The binder covered a largely helical face of the transcriptional regulator MraZ from Actinomycetota, where a patch of hydrophobic side chains lay beside a run of acidic ones. It was a 65-residue minibinder of three helices, with the second lying across the patch and the other two reaching its margins.

Target sequence: MQRFVGRYERQVDDKGRLALPSAFRARFEPRCFLARGQDGCIDVMTEEGFDEMVAELLDKVKRGEMSKSQQRALSGDTAEVALDAQGRFLITQELREFSGIEPKAAVIVAGSFDRVEIWNPVQYSQQIEHGSALIKGTSS

Starting binder: NNELAEIYRLLSPEDKEELSQVARDIWKLLRRIFADNGDGSMSEEQQKELKELERRMERILKKAQ

Structure prediction before any mutation:
Amino acid sequence: MQRFVGRYERQVDDKGRLALPSAFRARFEPRCFLARGQDGCIDVMTEEGFDEMVAELLDKVKRGEMSKSQQRALSGDTAEVALDAQGRFLITQELREFSGIEPKAAVIVAGSFDRVEIWNPVQYSQQIEHGSALIKGTSS
Amino acid sequence: NNELAEIYRLLSPEDKEELSQVARDIWKLLRRIFADNGDGSMSEEQQKELKELERRMERILKKAQ
């Protein structure tokens, strides 16, 4: 149901805003939730994805089973951001610093099935080159 | 979770909106609880708030069952 696929090159504007590709916008209007992603990307969650995460956290809190990583998610850089009429949202400064994204920088916006990821292009290329090398090494 | 995703698909647009509002309120309350007490200890008022929000969430989710 929440399937995101595809890779798009976009540019962050001078205020740190990014327009989502039109293919993704309807799933995120009117707001999305940003968090630190694996390997230095930014994860973009739908409201459904965020609601699921909150329900899981509530259950863990009731059982006294919150991990330190889950506590960090509550206190970390997770941000609720609104999309404007052009499908733009602010990537918070904390998340831009985490992911190495400067104002006016090019970024890769990539579908990752249940979420969308925003990448610094150099870091993204390194991940793709590493994965491609492993596949070539095994596909004799 | 697969169960929650199935329930979510069955909710009306209005119920999804209400669930989303409840989830945001739970998130804000959990952040305050852990900001006030790093171990997750809750005051009586925070316990009441969380229980009310949990009951609202459960009520919405039961509509799809």
């Amino acid at each position: 149901m929440q399937r995101f696929v595809g890779r798009y090159e976009r540019q962050v504007d001078d205020k740190g805003r990014l327009a989502l590709p039109s293919a993704f916008r309807a799933r995120f209007e009117p707001r999305c939730f940003l968090a630190r992603g694996q390997d230095g990307c930014i994860d973009v969650m739908t409201e459904e994805g965020f609601d699921e995460m909150v329900a899981e956290l509530l259950d863990k809190v009731k059982r006294g089973e919150m991990s330190k990583s889950q506590q960090r998610a509550l206190s970390g850089d997770t941000a609720e951001v609104a999309l404007d009429a052009q499908g733009r949202f602010l990537i918070t400064q904390e998340l831009r610093e985490f992911s190495g994204i400067e104002p006016k920088a090019a970024v890769i916006v990539a579908g990752s099935f249940d979420r969308v990821e925003i990448w610094n292009p150099v870091q993204y290329s390194q991940q793709i080159e590493h994965g491609s090398a492993l596949i070539k090494g095994t596909s004799s | 979770n697969n169960e929650l995703a199935e329930i979510y698909r069955l909710l009306s647009p209005e119920d999804k909106e209400e669930l989303s509002q409840v989830a945001r309120d739970i998130w804000k309350l959990l952040r305050r609880i852990f900001a006030d007490n790093g171990d997750g200890s809750m005051s009586e008022e925070q316990q009441k708030e969380l229980k009310e929000l949990e009951r609202r969430m459960e009520r919405i989710l039961k509509k799809a069952q």

All structures and binding changes described here were predicted by computation, and none was observed in an experiment. Each variant was built on and compared with the baseline, the best design up to that point.

## Variant 1: L30K and F34W

Carrying L30K and F34W, the binder was predicted to bind far worse than the baseline. In the second helix, Leu30 had rested against the target's Leu57, Val61 and Leu74, and Phe34 against Val61, Met66, Gln71 and Leu74. The variant could not be placed reliably on the target. A buried charge or an oversized ring could each have been responsible, and neither was kept.

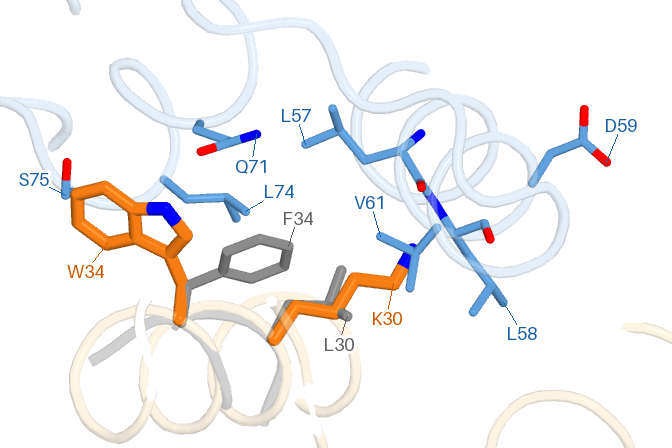
L30K and F34W laid onto the baseline pose near the target's Leu57, Val61, Gln71 and Leu74, with old side chains gray, new ones orange and target residues blue. In every panel, a dashed line is a polar contact in that particular model; the text goes by what most predictions agree on, which may be fewer bonds.

## Variant 2: R24K

The conservative substitution R24K in the binder's second helix left predicted binding about as it was. Lysine, like arginine, formed a salt bridge with the target's Glu80 and sat near the like charge of the target's Arg31. It lost the contact with Phe33, which apparently mattered little. The baseline retained arginine.

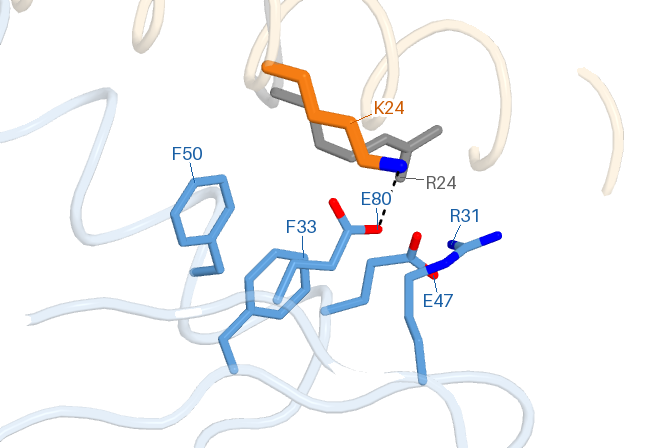
R24K beside the target's Arg31, Phe33 and Glu80.

## Variant 3: I26M

With I26M, the modelled complex appeared far less stable than the baseline. Ile26, in the second helix, had lain against the target's Val54 and Leu58, and the methionine variant yielded no dependable binding arrangement. Both side chains are hydrophobic, so the compact, branched shape of isoleucine may have fitted where a longer, flexible chain did not. Isoleucine stayed.

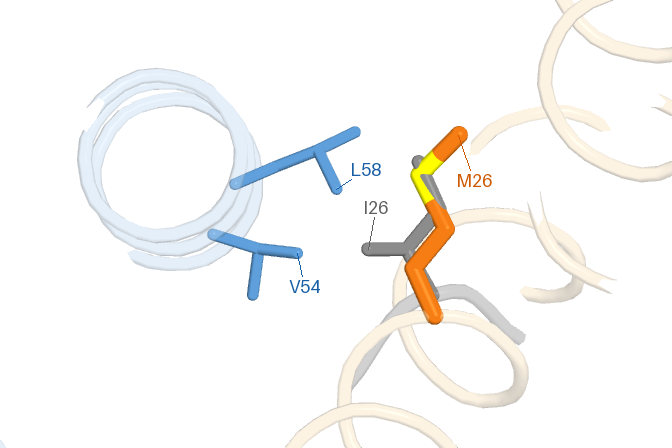
I26M beside the target's Val54 and Leu58.

## Variant 4: R31Y

Predicted affinity following R31Y turned out essentially unchanged. The binder's Arg31, in the second helix, had touched the target's Leu74 and hydrogen-bonded to its backbone. Tyrosine gave up that bond but spread across Leu74, Ser75 and Gly76, plausibly an even trade. It was not adopted.

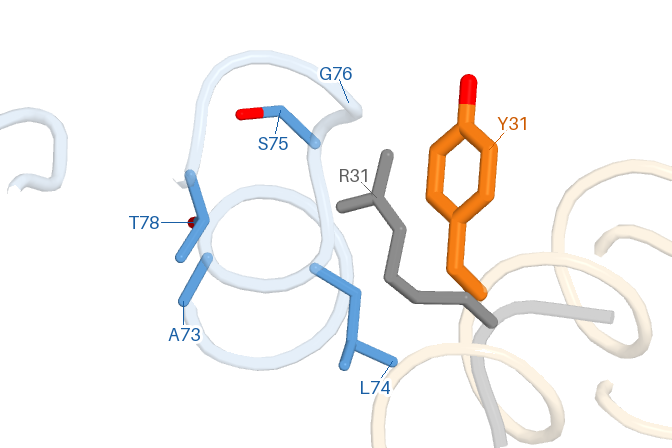
R31Y beside the target's Leu74, Ser75 and Gly76.

## Variant 5: L50Y

Carrying L50Y in its third helix, the binder was expected to bind worse than the baseline. Leu50 had leaned on the target's Leu58. Tyrosine preserved that contact, hydrogen-bonded to the Leu58 backbone and reached Lys62, while the binder's Met57 newly met the target's Ala55. These gains did not explain the decline, and leucine remained.

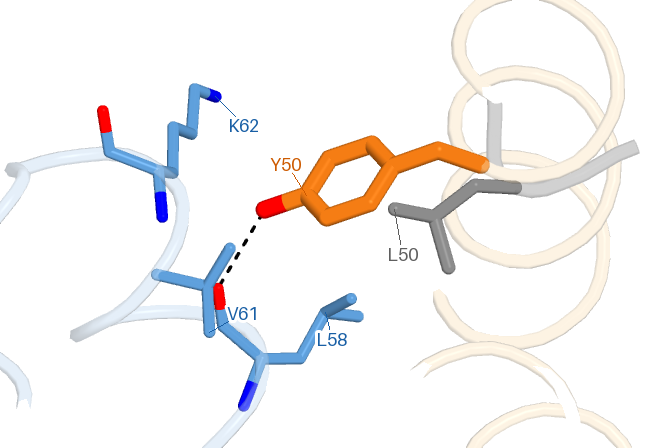
L50Y beside the target's Leu58, Val61 and Lys62.

## Variant 6: L4K and E54Y

The paired substitutions L4K and E54Y in the binder greatly weakened predicted binding. Leu4, in the first helix, had touched the target's Glu52. Glu54, in the third, had lain against Leu58 and Lys62 and formed a salt bridge with the latter. No credible complex emerged for the variant. Tyrosine could not have supplied that charge pair, but the lysine may also have contributed, and both were dropped.

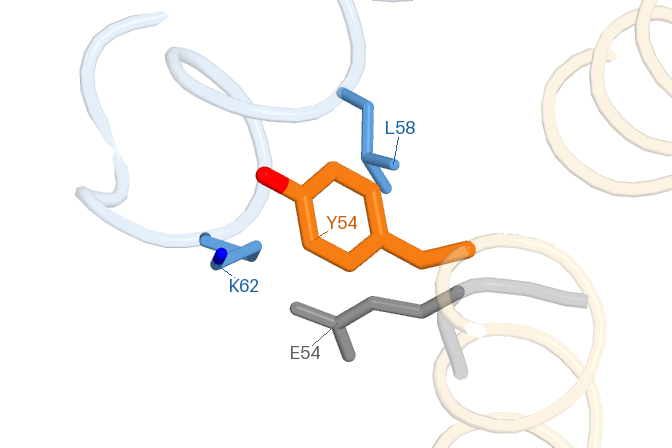
E54Y beside the target's Leu58 and Lys62.

## Variant 7: L30E

With L30E, the computed complex appeared far less stable than the baseline, and the binder's position was left uncertain. Glutamate replaced a leucine that had nestled among the target's Leu57, Val61 and Leu74, none of which could compensate a charge stripped of water. Together with the earlier lysine variant, this suggested that the site needed a nonpolar side chain. Leu30 was retained.

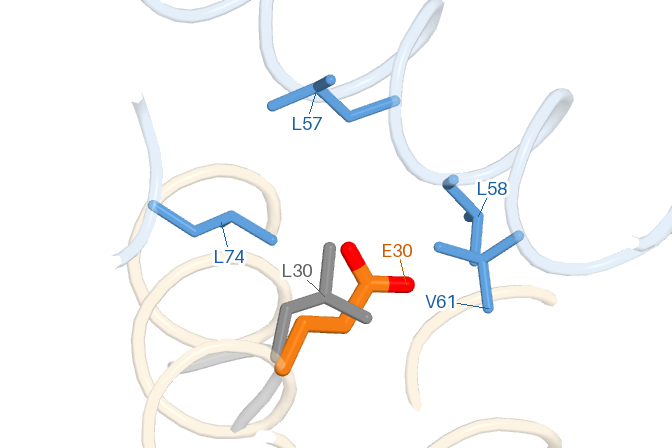
L30E laid onto the baseline pose near the target's Leu57, Val61 and Leu74.

## Variant 8: L4Y and I26F

Modelled affinity following L4Y and I26F turned out lower. Tyr4 met the target's Ala55 instead of Glu52, and Phe26 added Leu57 to the Val54 and Leu58 contacts of isoleucine. The whole binder shifted: its Phe34 and the backbone of Gly38 reached the target's Arg72, and the backbone of Gly40 bonded to Lys68.

The binder's Glu17 moved away from the like charge of Glu47, but Leu30 lost Val61 and Leu74. That loss of hydrophobic contact may have outweighed the gains, though it could not be assigned to either ring. Neither was carried forward.

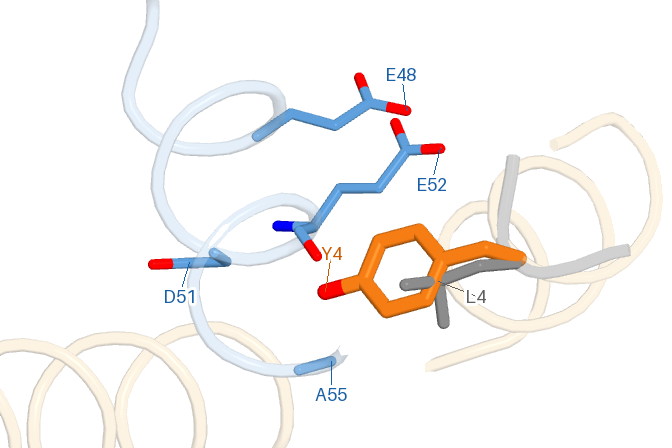
L4Y beside the target's Glu52 and Ala55.

## Variant 9: W27F

Carrying W27F, the binder was predicted to bind better than the baseline. Trp27, in the middle of the second helix, had sat among the target's Phe50, Met53, Val54, Leu57, Ala73, Leu74 and Thr78. Phenylalanine preserved all of these contacts except Ala73. The smaller ring, with no polar nitrogen to satisfy, may have settled more easily into this mostly hydrophobic pocket. This variant became the baseline.

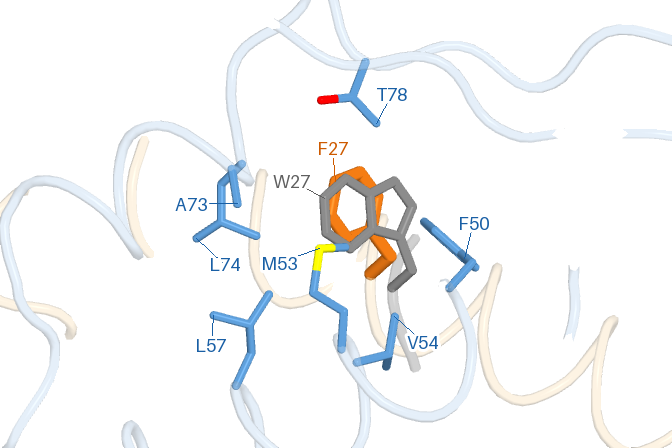
W27F among the target's Phe50, Met53, Val54, Leu57, Ala73, Leu74 and Thr78.

## Variant 10: A5R and A23V

The enlarging substitutions A5R and A23V in the binder sharply weakened predicted binding. Ala5, in the first helix, had only grazed the target's Glu48 and Glu52; arginine formed a salt bridge with Glu52, while the binder's Leu4 lost its contact there. In the second helix, Val23 added Phe50 to alanine's contacts with Asp51 and Val54. Crowding at either site was possible, and valine also favors helices less than alanine does. Both were discarded.

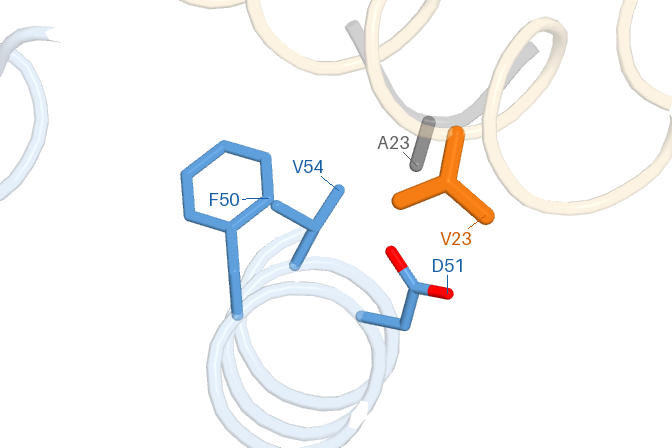
A23V beside the target's Phe50, Asp51 and Val54.

## Variant 11: A5L

With A5L, the predicted complex appeared less stable than the baseline. Leucine pressed against the target's Glu48 and Glu52, which alanine had scarcely reached. Since the arginine variant had also declined, extra bulk beside these acidic residues may have been unwelcome whatever its chemistry. Ala5 stayed.

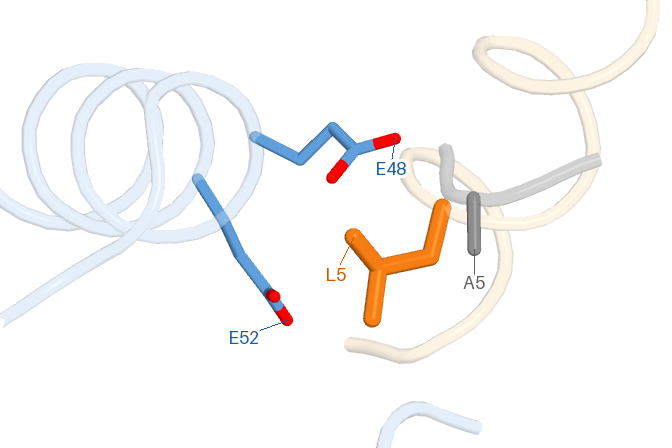
A5L beside the target's Glu48 and Glu52.

## Variant 12: S20W

Computed affinity following S20W turned out far lower. In the baseline, Ser20 of the second helix had made only glancing contact with the target's Glu47 and Asp51. The tryptophan variant had no well-defined placement, perhaps because the large ring could not fit against this polar surface. Serine was kept.

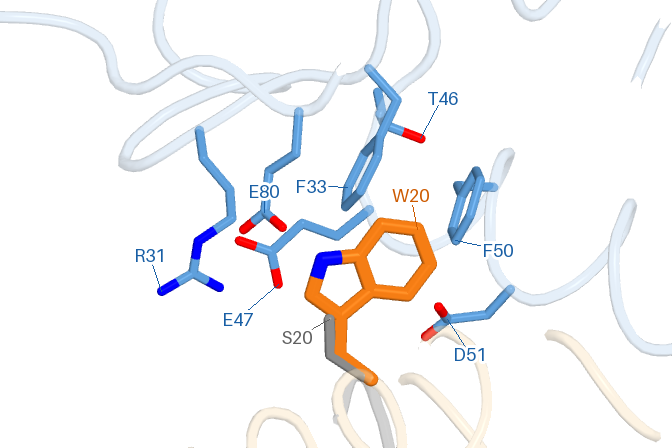
S20W laid onto the baseline pose near the target's Phe33, Glu47, Phe50 and Asp51.

## Variant 13: L19I and R31F

Carrying L19I and R31F in its second helix, the binder was expected to bind far worse than the baseline. Residue 19 only brushed the target's Asp51 in either form. Phe31 lay along Leu74, Ser75 and Gly76 but could not reproduce arginine's hydrogen bonds to the backbones of Leu74 and Thr78. The binder's Ser20 gained a bond to Asp51, while Phe27 lost Leu57.

Tyrosine had been tolerated at position 31 in the earlier baseline, so an aromatic ring alone was not an adequate explanation. The missing hydroxyl, the changed background or the branched Ile19 could all have mattered. Neither substitution was retained.

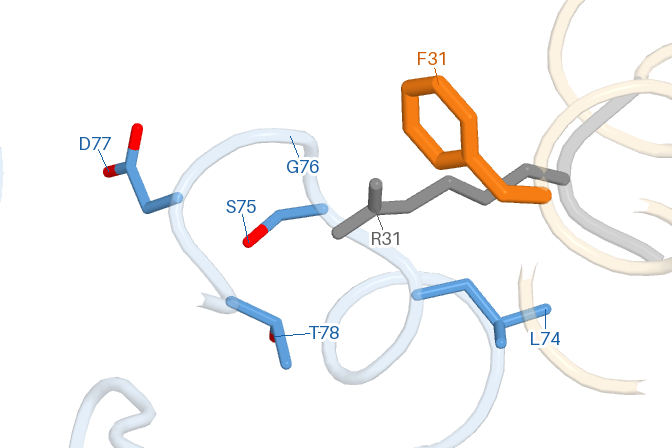
R31F beside the target's Leu74, Ser75, Gly76 and Thr78.

## Variant 14: A23M and F27W

The substitution A23M and the reversion F27W in the binder together left predicted binding about as it was. Met23 extended alanine's contacts with the target's Asp51 and Val54 to Ala55, and Trp27 regained Ala73. Because tryptophan had previously fared worse than phenylalanine, methionine may have offset its cost, but A23M was never tried alone. The baseline kept Ala23 and Phe27.

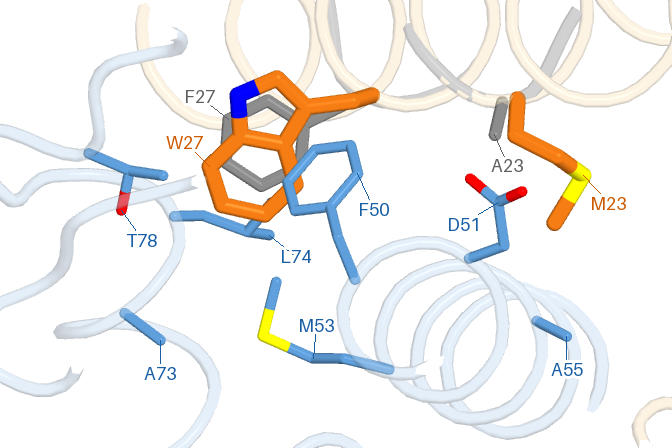
F27W and A23M beside the target's Phe50, Asp51, Ala55, Ala73 and Leu74.

## Variant 15: L4F and L50K

With L4F and L50K, the modelled complex appeared about as stable as the baseline. Phe4 spanned the target's Asp51, Glu52 and Ala55, where leucine had met only Glu52. Lys50 let go of Leu58 and merely skimmed Val61.

Elsewhere, the binder's Leu19, Ala23 and Phe27 gained contact with Asp51, Phe50 and Ser75 respectively, but Phe27 lost Leu57, and Leu30 lost Leu57 and Val61. Gains and losses may have cancelled, and the pair was not adopted.

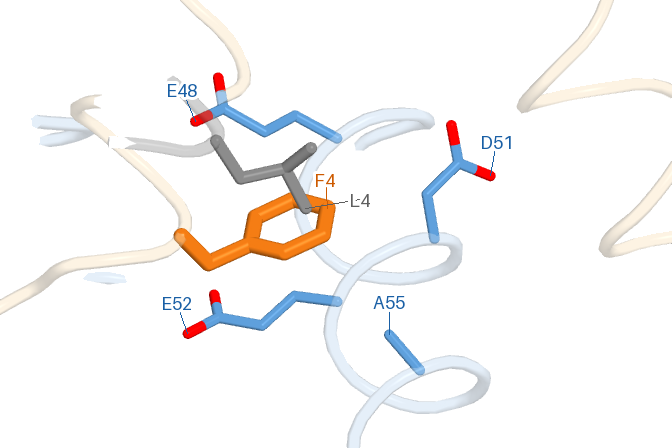
L4F beside the target's Asp51, Glu52 and Ala55.

## Variant 16: L4F and Y8R

Predicted affinity following L4F and Y8R turned out higher. Phe4 again spread over the target's Asp51, Glu52 and Ala55. One turn along the first helix, Arg8 preserved tyrosine's contacts with Glu48 and Asp51 and added a salt bridge to Asp51. The binder's Ser20 also gained a hydrogen bond to Asp51, and Arg24 a salt bridge to Glu47.

A positive charge plausibly suited this acidic stretch, although neither substitution was tested alone and the credit belonged to the pair. Both entered the baseline.

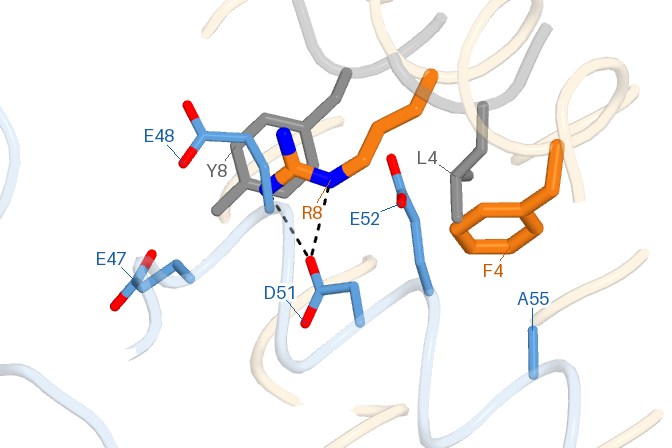
Y8R and L4F beside the target's Glu48, Asp51, Glu52 and Ala55.

## Variant 17: R9E

Carrying R9E, the binder was predicted to bind much like the baseline. Arg9, in the first helix, had only fringed the target's Met1, and glutamate made no lasting contact. The position probably lay too far outside the interface for its charge to matter, and arginine remained.

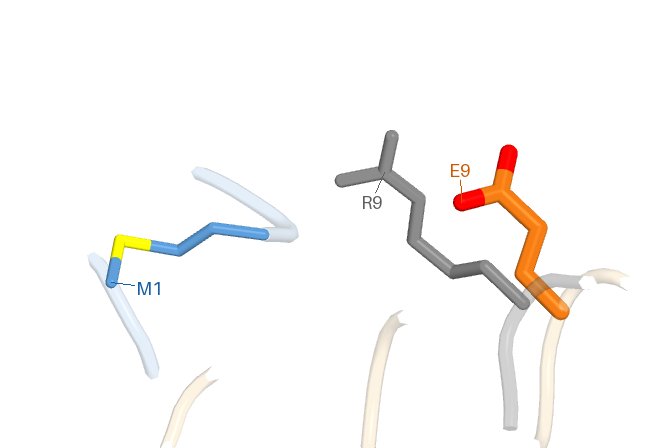
R9E near the target's Met1.

## What the predictions favored

The best design was variant 16, which carried L4F, Y8R and W27F. It was predicted to bind far better than the starting binder, with a confidently modelled interface.

Final binder: NNEFAEIRRLLSPEDKEELSQVARDIFKLLRRIFADNGDGSMSEEQQKELKELERRMERILKKAQ

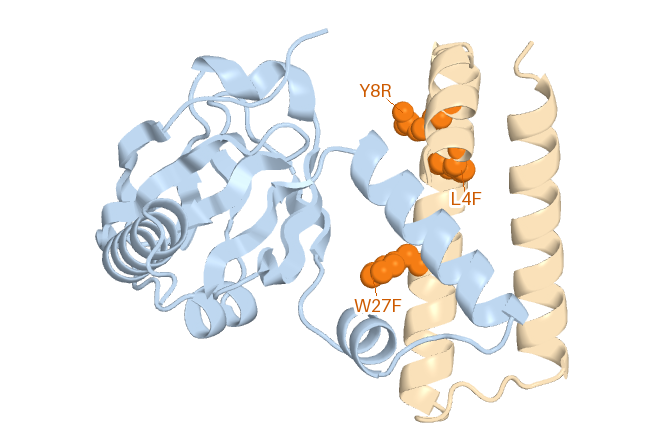
The whole final complex, with the target pale blue, the binder pale orange and the side chains that differ from the start as orange spheres.

The predictions favored a closely fitted hydrophobic face on the binder's second helix: Ile26 against the target's Val54, phenylalanine rather than tryptophan at 27 in the pocket between Phe50 and Leu74, and Leu30 among Leu57, Val61 and Leu74. Phe34 continued this face toward Met66, though it was never varied alone. On the third helix, Leu50 covered the target's Leu58 and Glu54 paired with Lys62.

Along the target's acidic stretch from Glu47 to Glu52, the models favored Phe4 together with Arg8, and small residues at binder positions 5 and 20. Lysine could stand in for the binder's Arg24, tyrosine for its Arg31 in the starting background, and glutamate for its Arg9. The predictions argued against charge at 30, methionine at 26, tyrosine at 50 and bulk at 5 or 20. Added contacts were a poor guide on their own, particularly when Phe27 or Leu30 lost part of its hold on the hydrophobic patch.